The target is a CxxC motif-containing protein from Clostridium.

Target sequence: MIDKLICTVCPTACKISITENKEGNYQVAGNRCEKGKNYAIQEIENPVRIFTTTINIKGGNIKRLPVRSKEPVSKSIVTDLVKPVKEIEINAPVKKGDIIIENILGLGIDIVASRSVNIDDNY

Starting minibinder sequence: MSKEVREFIETMFDLFEENRRKASFKSKIKLKKIIKDFRKEVKQMIKNGKSEFEIQNRFDEQFDIVNANL

Predicted complex (target, then binder):
Amino acid sequence: MIDKLICTVCPTACKISITENKEGNYQVAGNRCEKGKNYAIQEIENPVRIFTTTINIKGGNIKRLPVRSKEPVSKSIVTDLVKPVKEIEINAPVKKGDIIIENILGLGIDIVASRSVNIDDNY
Amino acid sequence: MSKEVREFIETMFDLFEENRRKASFKSKIKLKKIIKDFRKEVKQMIKNGKSEFEIQNRFDEQFDIVNANL
């Protein structure tokens, strides 16, 4: 048995068991629907997460801009994104949803602003 | 503390909760405690009069912890 997990696809929260047979194929039990099976297999083979952090922003009414990946990224690379993202510095203004980094590390994933930051009139 | 920093804090905790909701079951438990403890820490920083710069930078460090526990 490789893992036990709770399906997050729907409110049922099925308790799923996953085992690997001799051929290297996964056996999935406990799911009520096909989506739960697919979720379980994806979580084993290629778990994905939303990457979030903050970066420096100049001239804004706050000094740190919250950013996130626009789409889920592979869990295995989440910590690898931190350094290249944190090295970016941008200037206000920025609107929520603006692309801050296009195609980060060549992965086809954009990093976007999680909130707007206006120009600080007092700076 | 400025309105802008208060909204920043609210945005950050919304992002932490989004990360927790999407994490695996084991990670959800760890992240719940991590987020709860950090809420207390932020409240204490505000009470102790920490600067807006210090408060904002502390969230940067906290994201490293959250990302490591996804």

None of these binders has been made or assayed, so all structures and effects on binding are predictions.

Trial 1 takes the starting design as the reference and changes binder Glu7 to Phe and Glu18 to Arg. These helix 1 glutamates form salt bridges with target Arg115 and Arg68, respectively. The variant ranks worse. It cannot be placed reliably on the target, but giving up both charge pairs and setting a positive charge opposite Arg68 is a plausible cause.

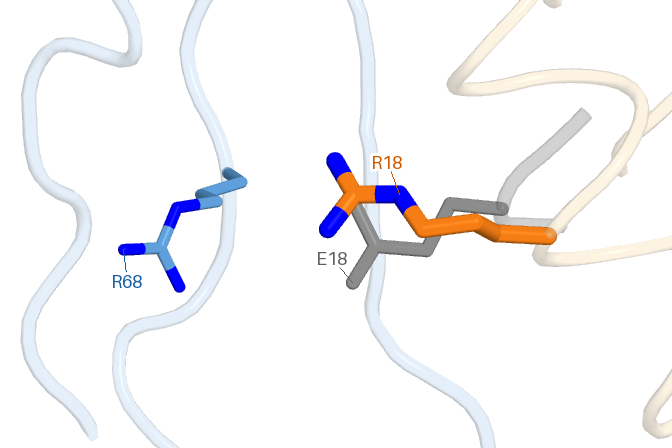
Binder Glu18 to Arg beside target Arg68, with the old side chain gray, the new one orange and the target blue. The close-ups each come from a single predicted structure, whose polar contacts are dashed; the description keeps to bonds found in a majority of the models.

Trial 2 changes Phe53 to Tyr and Asp60 to Ala in binder helix 3. Phe53 rests against target Lys63, while Asp60 hydrogen-bonds to target Thr54 and pairs with Arg64 and Lys86. The mutations are predicted to be tolerated, and the reference stays. Tyr53 keeps the lysine contact, whereas Ala60 only grazes its neighbours. The contacts do not explain why losing that polar network costs so little.

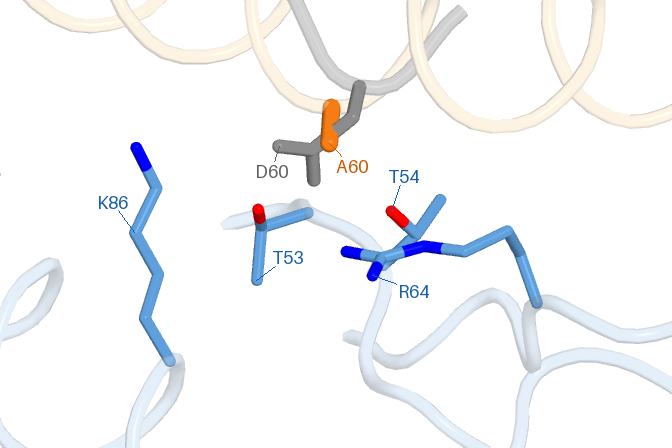
Binder Asp60 to Ala, with target Thr53, Thr54, Arg64 and Lys86.

In trial 3, binder Phe8 goes to Arg and Asn19 to Tyr. Phe8 lies against target Thr54, Ile62, Arg64 and Pro66, and Asn19 hydrogen-bonds to target Thr52. The result is inferior by the score, with no dependable pose. Arginine may suit a partly nonpolar patch beside Arg64 poorly, or tyrosine may be too bulky; the effects cannot be separated.

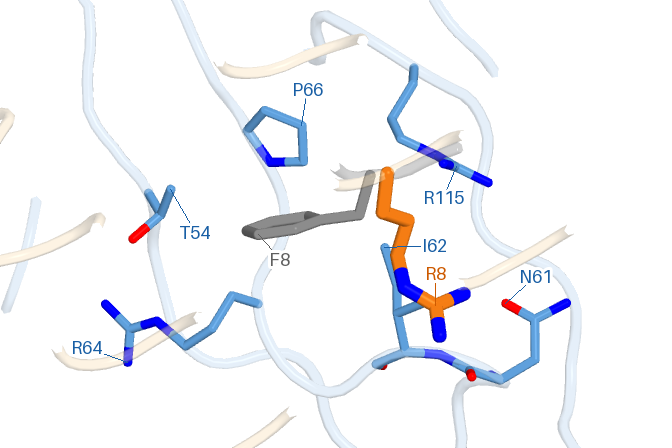
Binder Phe8 to Arg, overlaid on the reference pose, with target Thr54, Ile62, Arg64 and Pro66.

Trial 4 changes binder Arg6 to Glu, at a helix 1 position with no persistent target contact. The ranking is essentially unchanged. Glutamate finds no partner either, which probably explains why reversing the charge matters little.

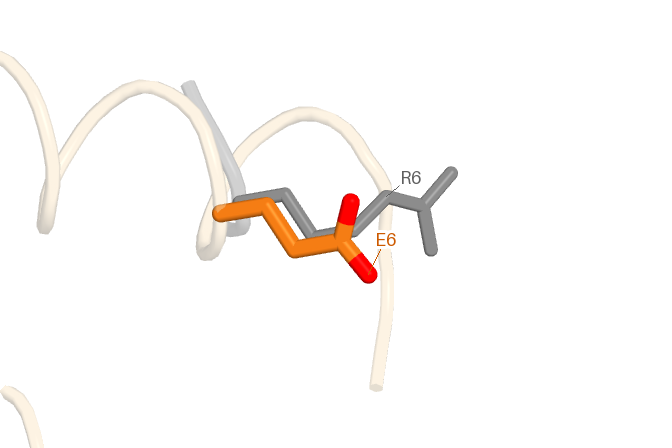
Binder Arg6 to Glu, with no target residue near enough to draw.

Trial 5 combines binder Asn19 to Ser with Gln56 to Tyr. Asn19 bonds to target Thr52, and Gln56, in helix 3, hydrogen-bonds to the backbone of target Lys63 and Arg64. The modelled interaction holds about level. Ser19 now bonds to the backbone of target Ile50, and Tyr56 lies against Arg64 without the backbone bonds. Binder Leu15 and Lys22 gain packing while Phe53 loses it, so gains and losses may cancel.

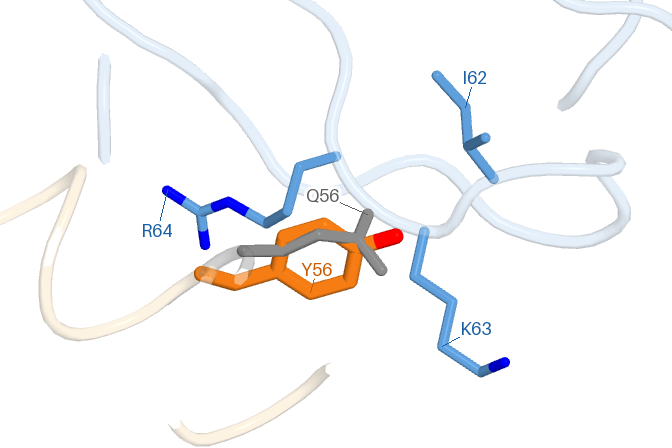
Binder Gln56 to Tyr, with target Ile62, Lys63 and Arg64.

Trial 6 mutates binder Asp64 to Leu, replacing a helix 3 salt bridge to target Lys86. The variant ranks alongside the reference. Leucine only brushes target Val82, and binder Asp60 stops packing against Lys86. The Asp64 bridge seems dispensable, perhaps because water competes well for both charges.

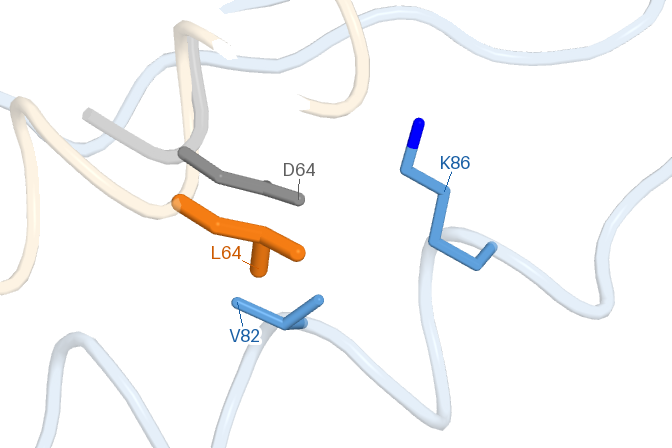
Binder Asp64 to Leu, with target Val82 and Lys86.

Trial 7 changes binder Gln56 to Glu and Ala68 to Lys. Gln56 bonds to the target backbone at Lys63 and Arg64, while Ala68, late in helix 3, scarcely reaches target Thr79. By the score there is little difference, and the starting design remains the reference. The pose is too uncertain to say what either new side chain does.

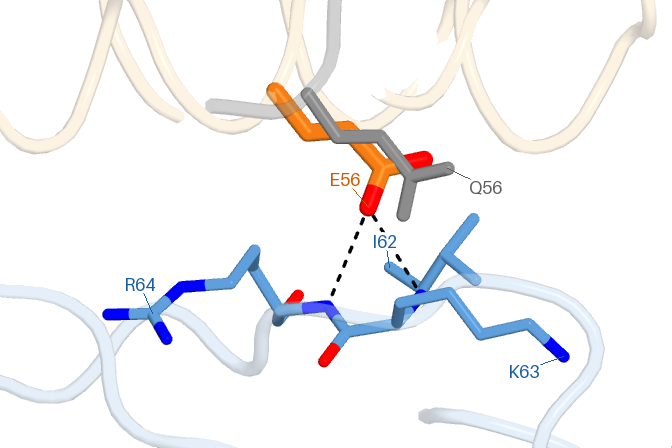
Binder Gln56 to Glu, with target Ile62, Lys63 and Arg64.

Trial 8 changes binder Phe53 to Val, replacing the ring that rests on target Lys63. This variant ranks better and becomes the reference. Valine makes only glancing contact with the lysine, and binder Met12 loses its packing against target Thr54, so the contacts do not account for the gain. The ring is apparently unnecessary here.

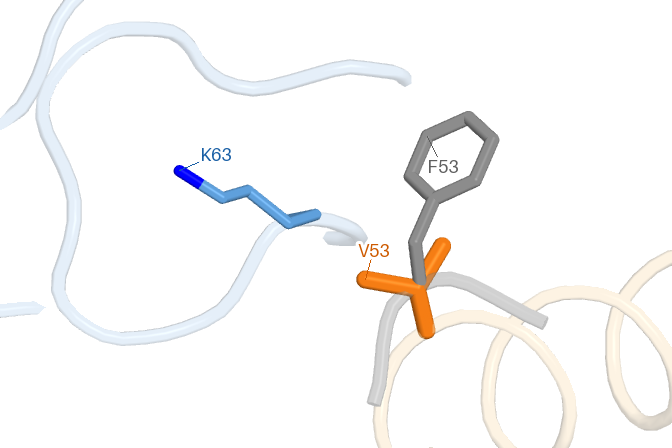
Binder Phe53 to Val beside target Lys63.

Trial 9 pairs binder Asn19 to Gln with Ser24 to Gly. In the current reference, Asn19 only skims target Ile50 and Thr52, and Ser24, in the loop after helix 1, skims target Arg49. The modelled interface improves greatly, and both mutations are carried forward. Gln19 packs against Ile50 and hydrogen-bonds to its backbone, Gly24 just reaches target Glu43 and Arg49, and binder Leu15 gains contact with target Ser114. Glutamine's extra methylene probably gives the amide better reach, though glycine may also help by relaxing the loop, and neither is tested alone.

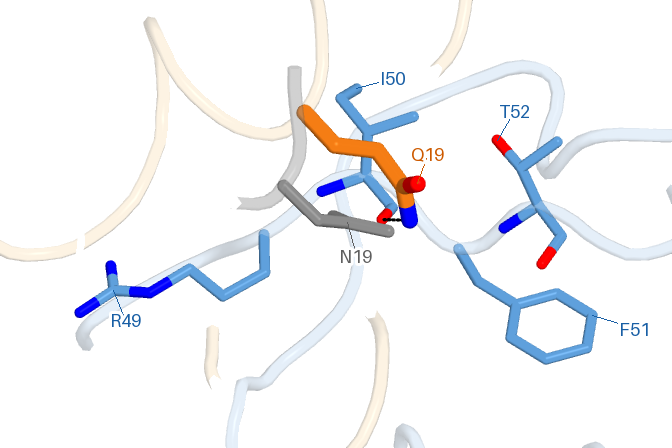
Binder Asn19 to Gln, with target Arg49, Ile50, Phe51 and Thr52.

Trial 10 changes binder Phe8 to Met and Phe63 to Ala. Phe8 contacts target Ile62, Arg64 and Pro66, while Phe63, in helix 3, covers the target strand from Thr52 to Thr54. The pair is predicted to be advantageous and joins the reference. Met8 retains Ile62 and Pro66, and Ala63 retains Thr53. Meanwhile binder Thr11 gains packing against target Pro66 and Ser114, and binder Met12 regains Thr54. Less bulk at one or both positions may let helix 1 settle more snugly.

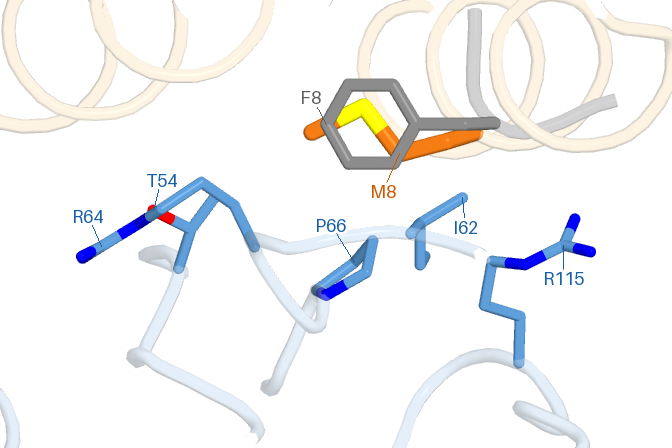
Binder Phe8 to Met, with target Thr54, Ile62, Arg64, Pro66 and Arg115.

In trial 11, binder Lys22 goes to Gln and Phe25 to Asp. Lys22, in helix 1, lightly touches target Val48, Arg49 and Ile50, and Phe25, in helix 2, leans on target Ile6. The ranking hardly moves, so neither is kept. Gln22 packs against Ile50 and makes a backbone hydrogen bond to Arg49, which may offset Asp25 nearly losing Ile6.

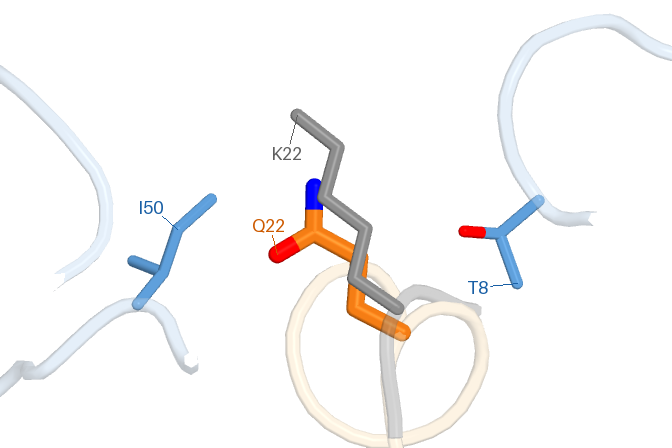
Binder Lys22 to Gln, with target Thr8 and Ile50.

Trial 12 changes binder Glu4 to Trp, early in helix 1, where it touches target Asn61. The variant is about equal by the score. Tryptophan meets the same asparagine, and binder Glu7 adds a backbone hydrogen bond to target Arg115. The large ring seems to find no pocket to fill.

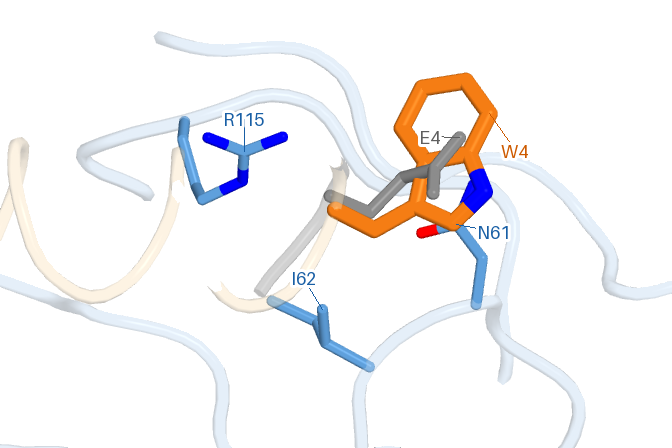
Binder Glu4 to Trp, with target Asn61, Ile62 and Arg115.

Trial 13 changes binder Gln19 to Leu and Asn67 to Val. Gln19 bonds to the backbone of target Ile50, while Asn67, in helix 3, bonds to the backbone of target Thr52 and packs against Phe51 and Val78. The modelled interaction gets much weaker, and no trustworthy pose emerges. Neither new side chain can hydrogen-bond, so polar groups on the target backbone are probably left unpaired, although each mutation's share is unknown.

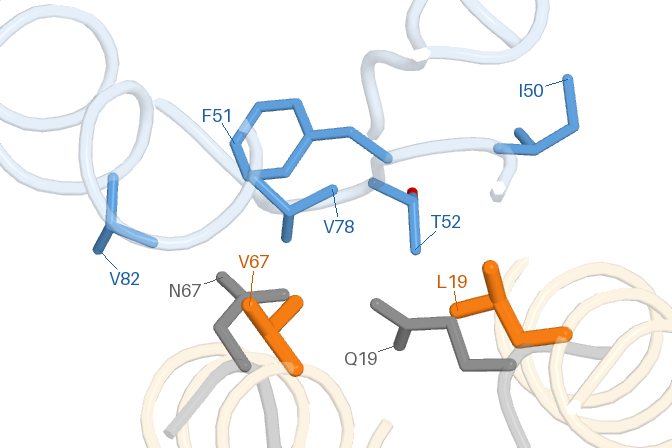
Binder Gln19 to Leu and Asn67 to Val, with target Ile50, Phe51, Thr52, Val78 and Val82.

Trial 14 takes binder Gln56 to Asp and Leu70 to Asn. Gln56 bonds to the backbone of target Lys63 and Arg64, and the terminal Leu70 holds target Arg49 through packing and a backbone hydrogen bond. The variant ranks worse. Asn70 keeps those contacts and adds a bond to the backbone of target Ile50, but Asp56 loses its backbone bonds. Binder Glu52 picks up Lys63, while binder Asp60 and Ala63 lose some packing. Aspartate, shorter and lacking a side-chain donor, may be responsible, though tyrosine lost the same bonds in trial 5 without a net penalty.

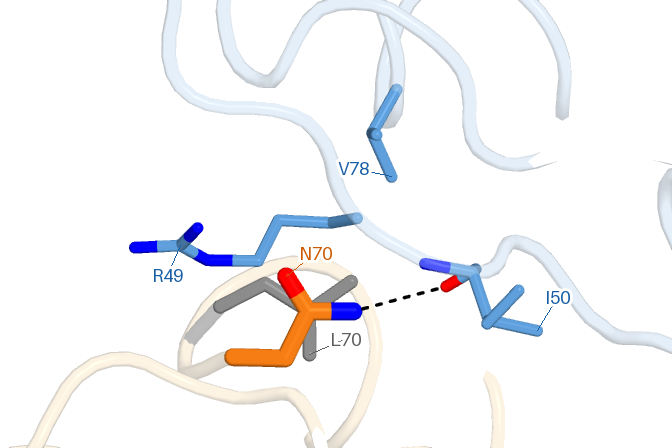
Binder Leu70 to Asn, with target Arg49, Ile50 and Val78.

Trial 15 changes only binder Leu70 to Val, at that same contact with target Arg49. It is predicted to be tolerated, and the reference stands. Valine packs against Arg49 and target Val78 but lacks the backbone hydrogen bond, apparently an even trade.

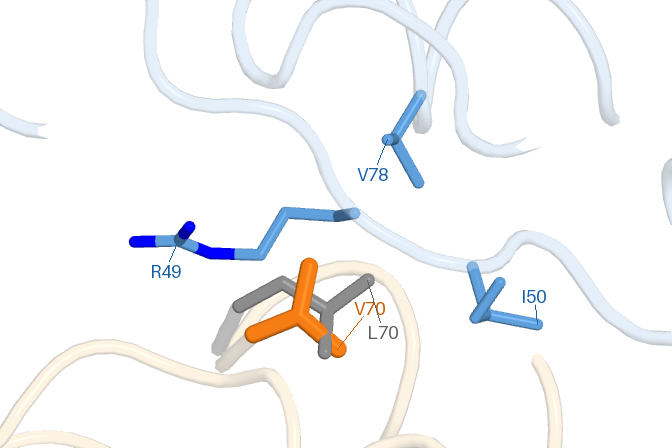
Binder Leu70 to Val, with target Arg49, Ile50 and Val78.

Trial 16 changes binder Asn67 to Tyr, where the amide sits against target Phe51 and Val78 and bonds to the Thr52 backbone. The modelled interface deteriorates sharply. Tyrosine keeps Phe51 and a bond to Thr52 but exchanges Val78 for target Val82, and binder Asp60 gains a hydrogen bond to target Thr53. These contacts do not explain so large a drop; the ring may simply be too big for a closely fitted site.

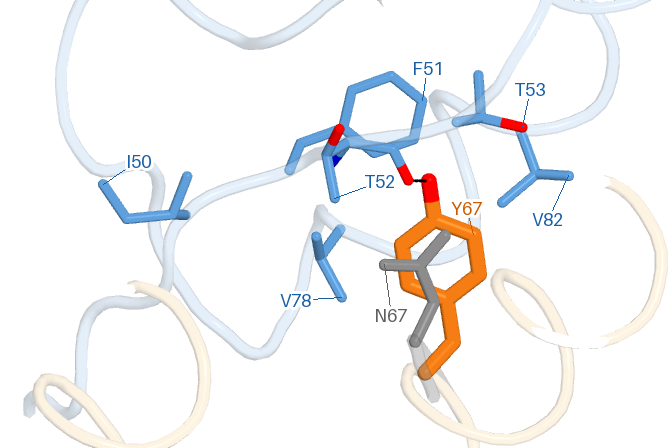
Binder Asn67 to Tyr, with target Phe51, Thr52, Val78 and Val82.

The best design is therefore the reference from trial 10, which carries Phe8 to Met, Asn19 to Gln, Ser24 to Gly, Phe53 to Val and Phe63 to Ala. It ranks far better than the start, and its interface is predicted with confidence.

Final sequence: MSKEVREMIETMFDLFEEQRRKAGFKSKIKLKKIIKDFRKEVKQMIKNGKSEVEIQNRFDEQADIVNANL

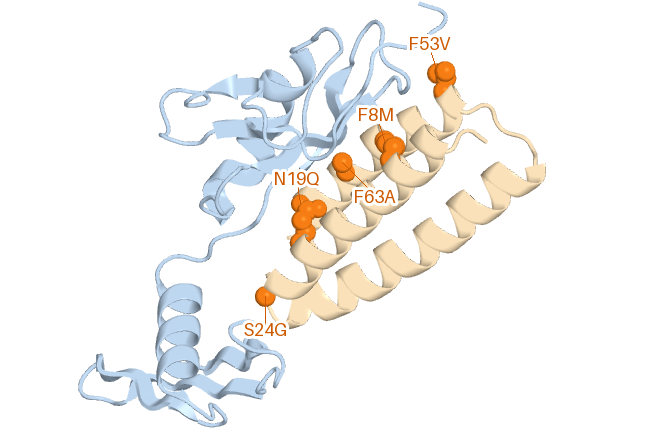
The final complex, with the target pale blue, the binder pale orange and side chains that differ from the start as orange spheres.

The predictions favor a binder that meets the target backbone at Ile50 and Thr52 with amides of suitable length, namely binder Gln19 and Asn67. Alongside these, they favor moderate, largely nonpolar side chains: binder Met8, Thr11, Met12 and Leu15 cover the target surface around Thr52, Thr54, Ile62, Pro66 and Ser114. Valine is preferred to phenylalanine at binder position 53, and Ala63 with Met8 is preferred to a pair of rings.

Binder Glu7, Glu18, Asp60 and Asp64 complement the target's positive Arg115, Arg68, Arg64 and Lys86, although either aspartate appears replaceable. Binder Gln56 adds backbone hydrogen bonds but accepts some substitutions, and positions 4, 6 and 70 show latitude. The models argue against a bulky ring at binder position 67 and against making both 19 and 67 nonpolar. They also disfavor, as pairs, Phe7 with Arg18, Arg8 with Tyr19, and Asp56 with Asn70 in the binder.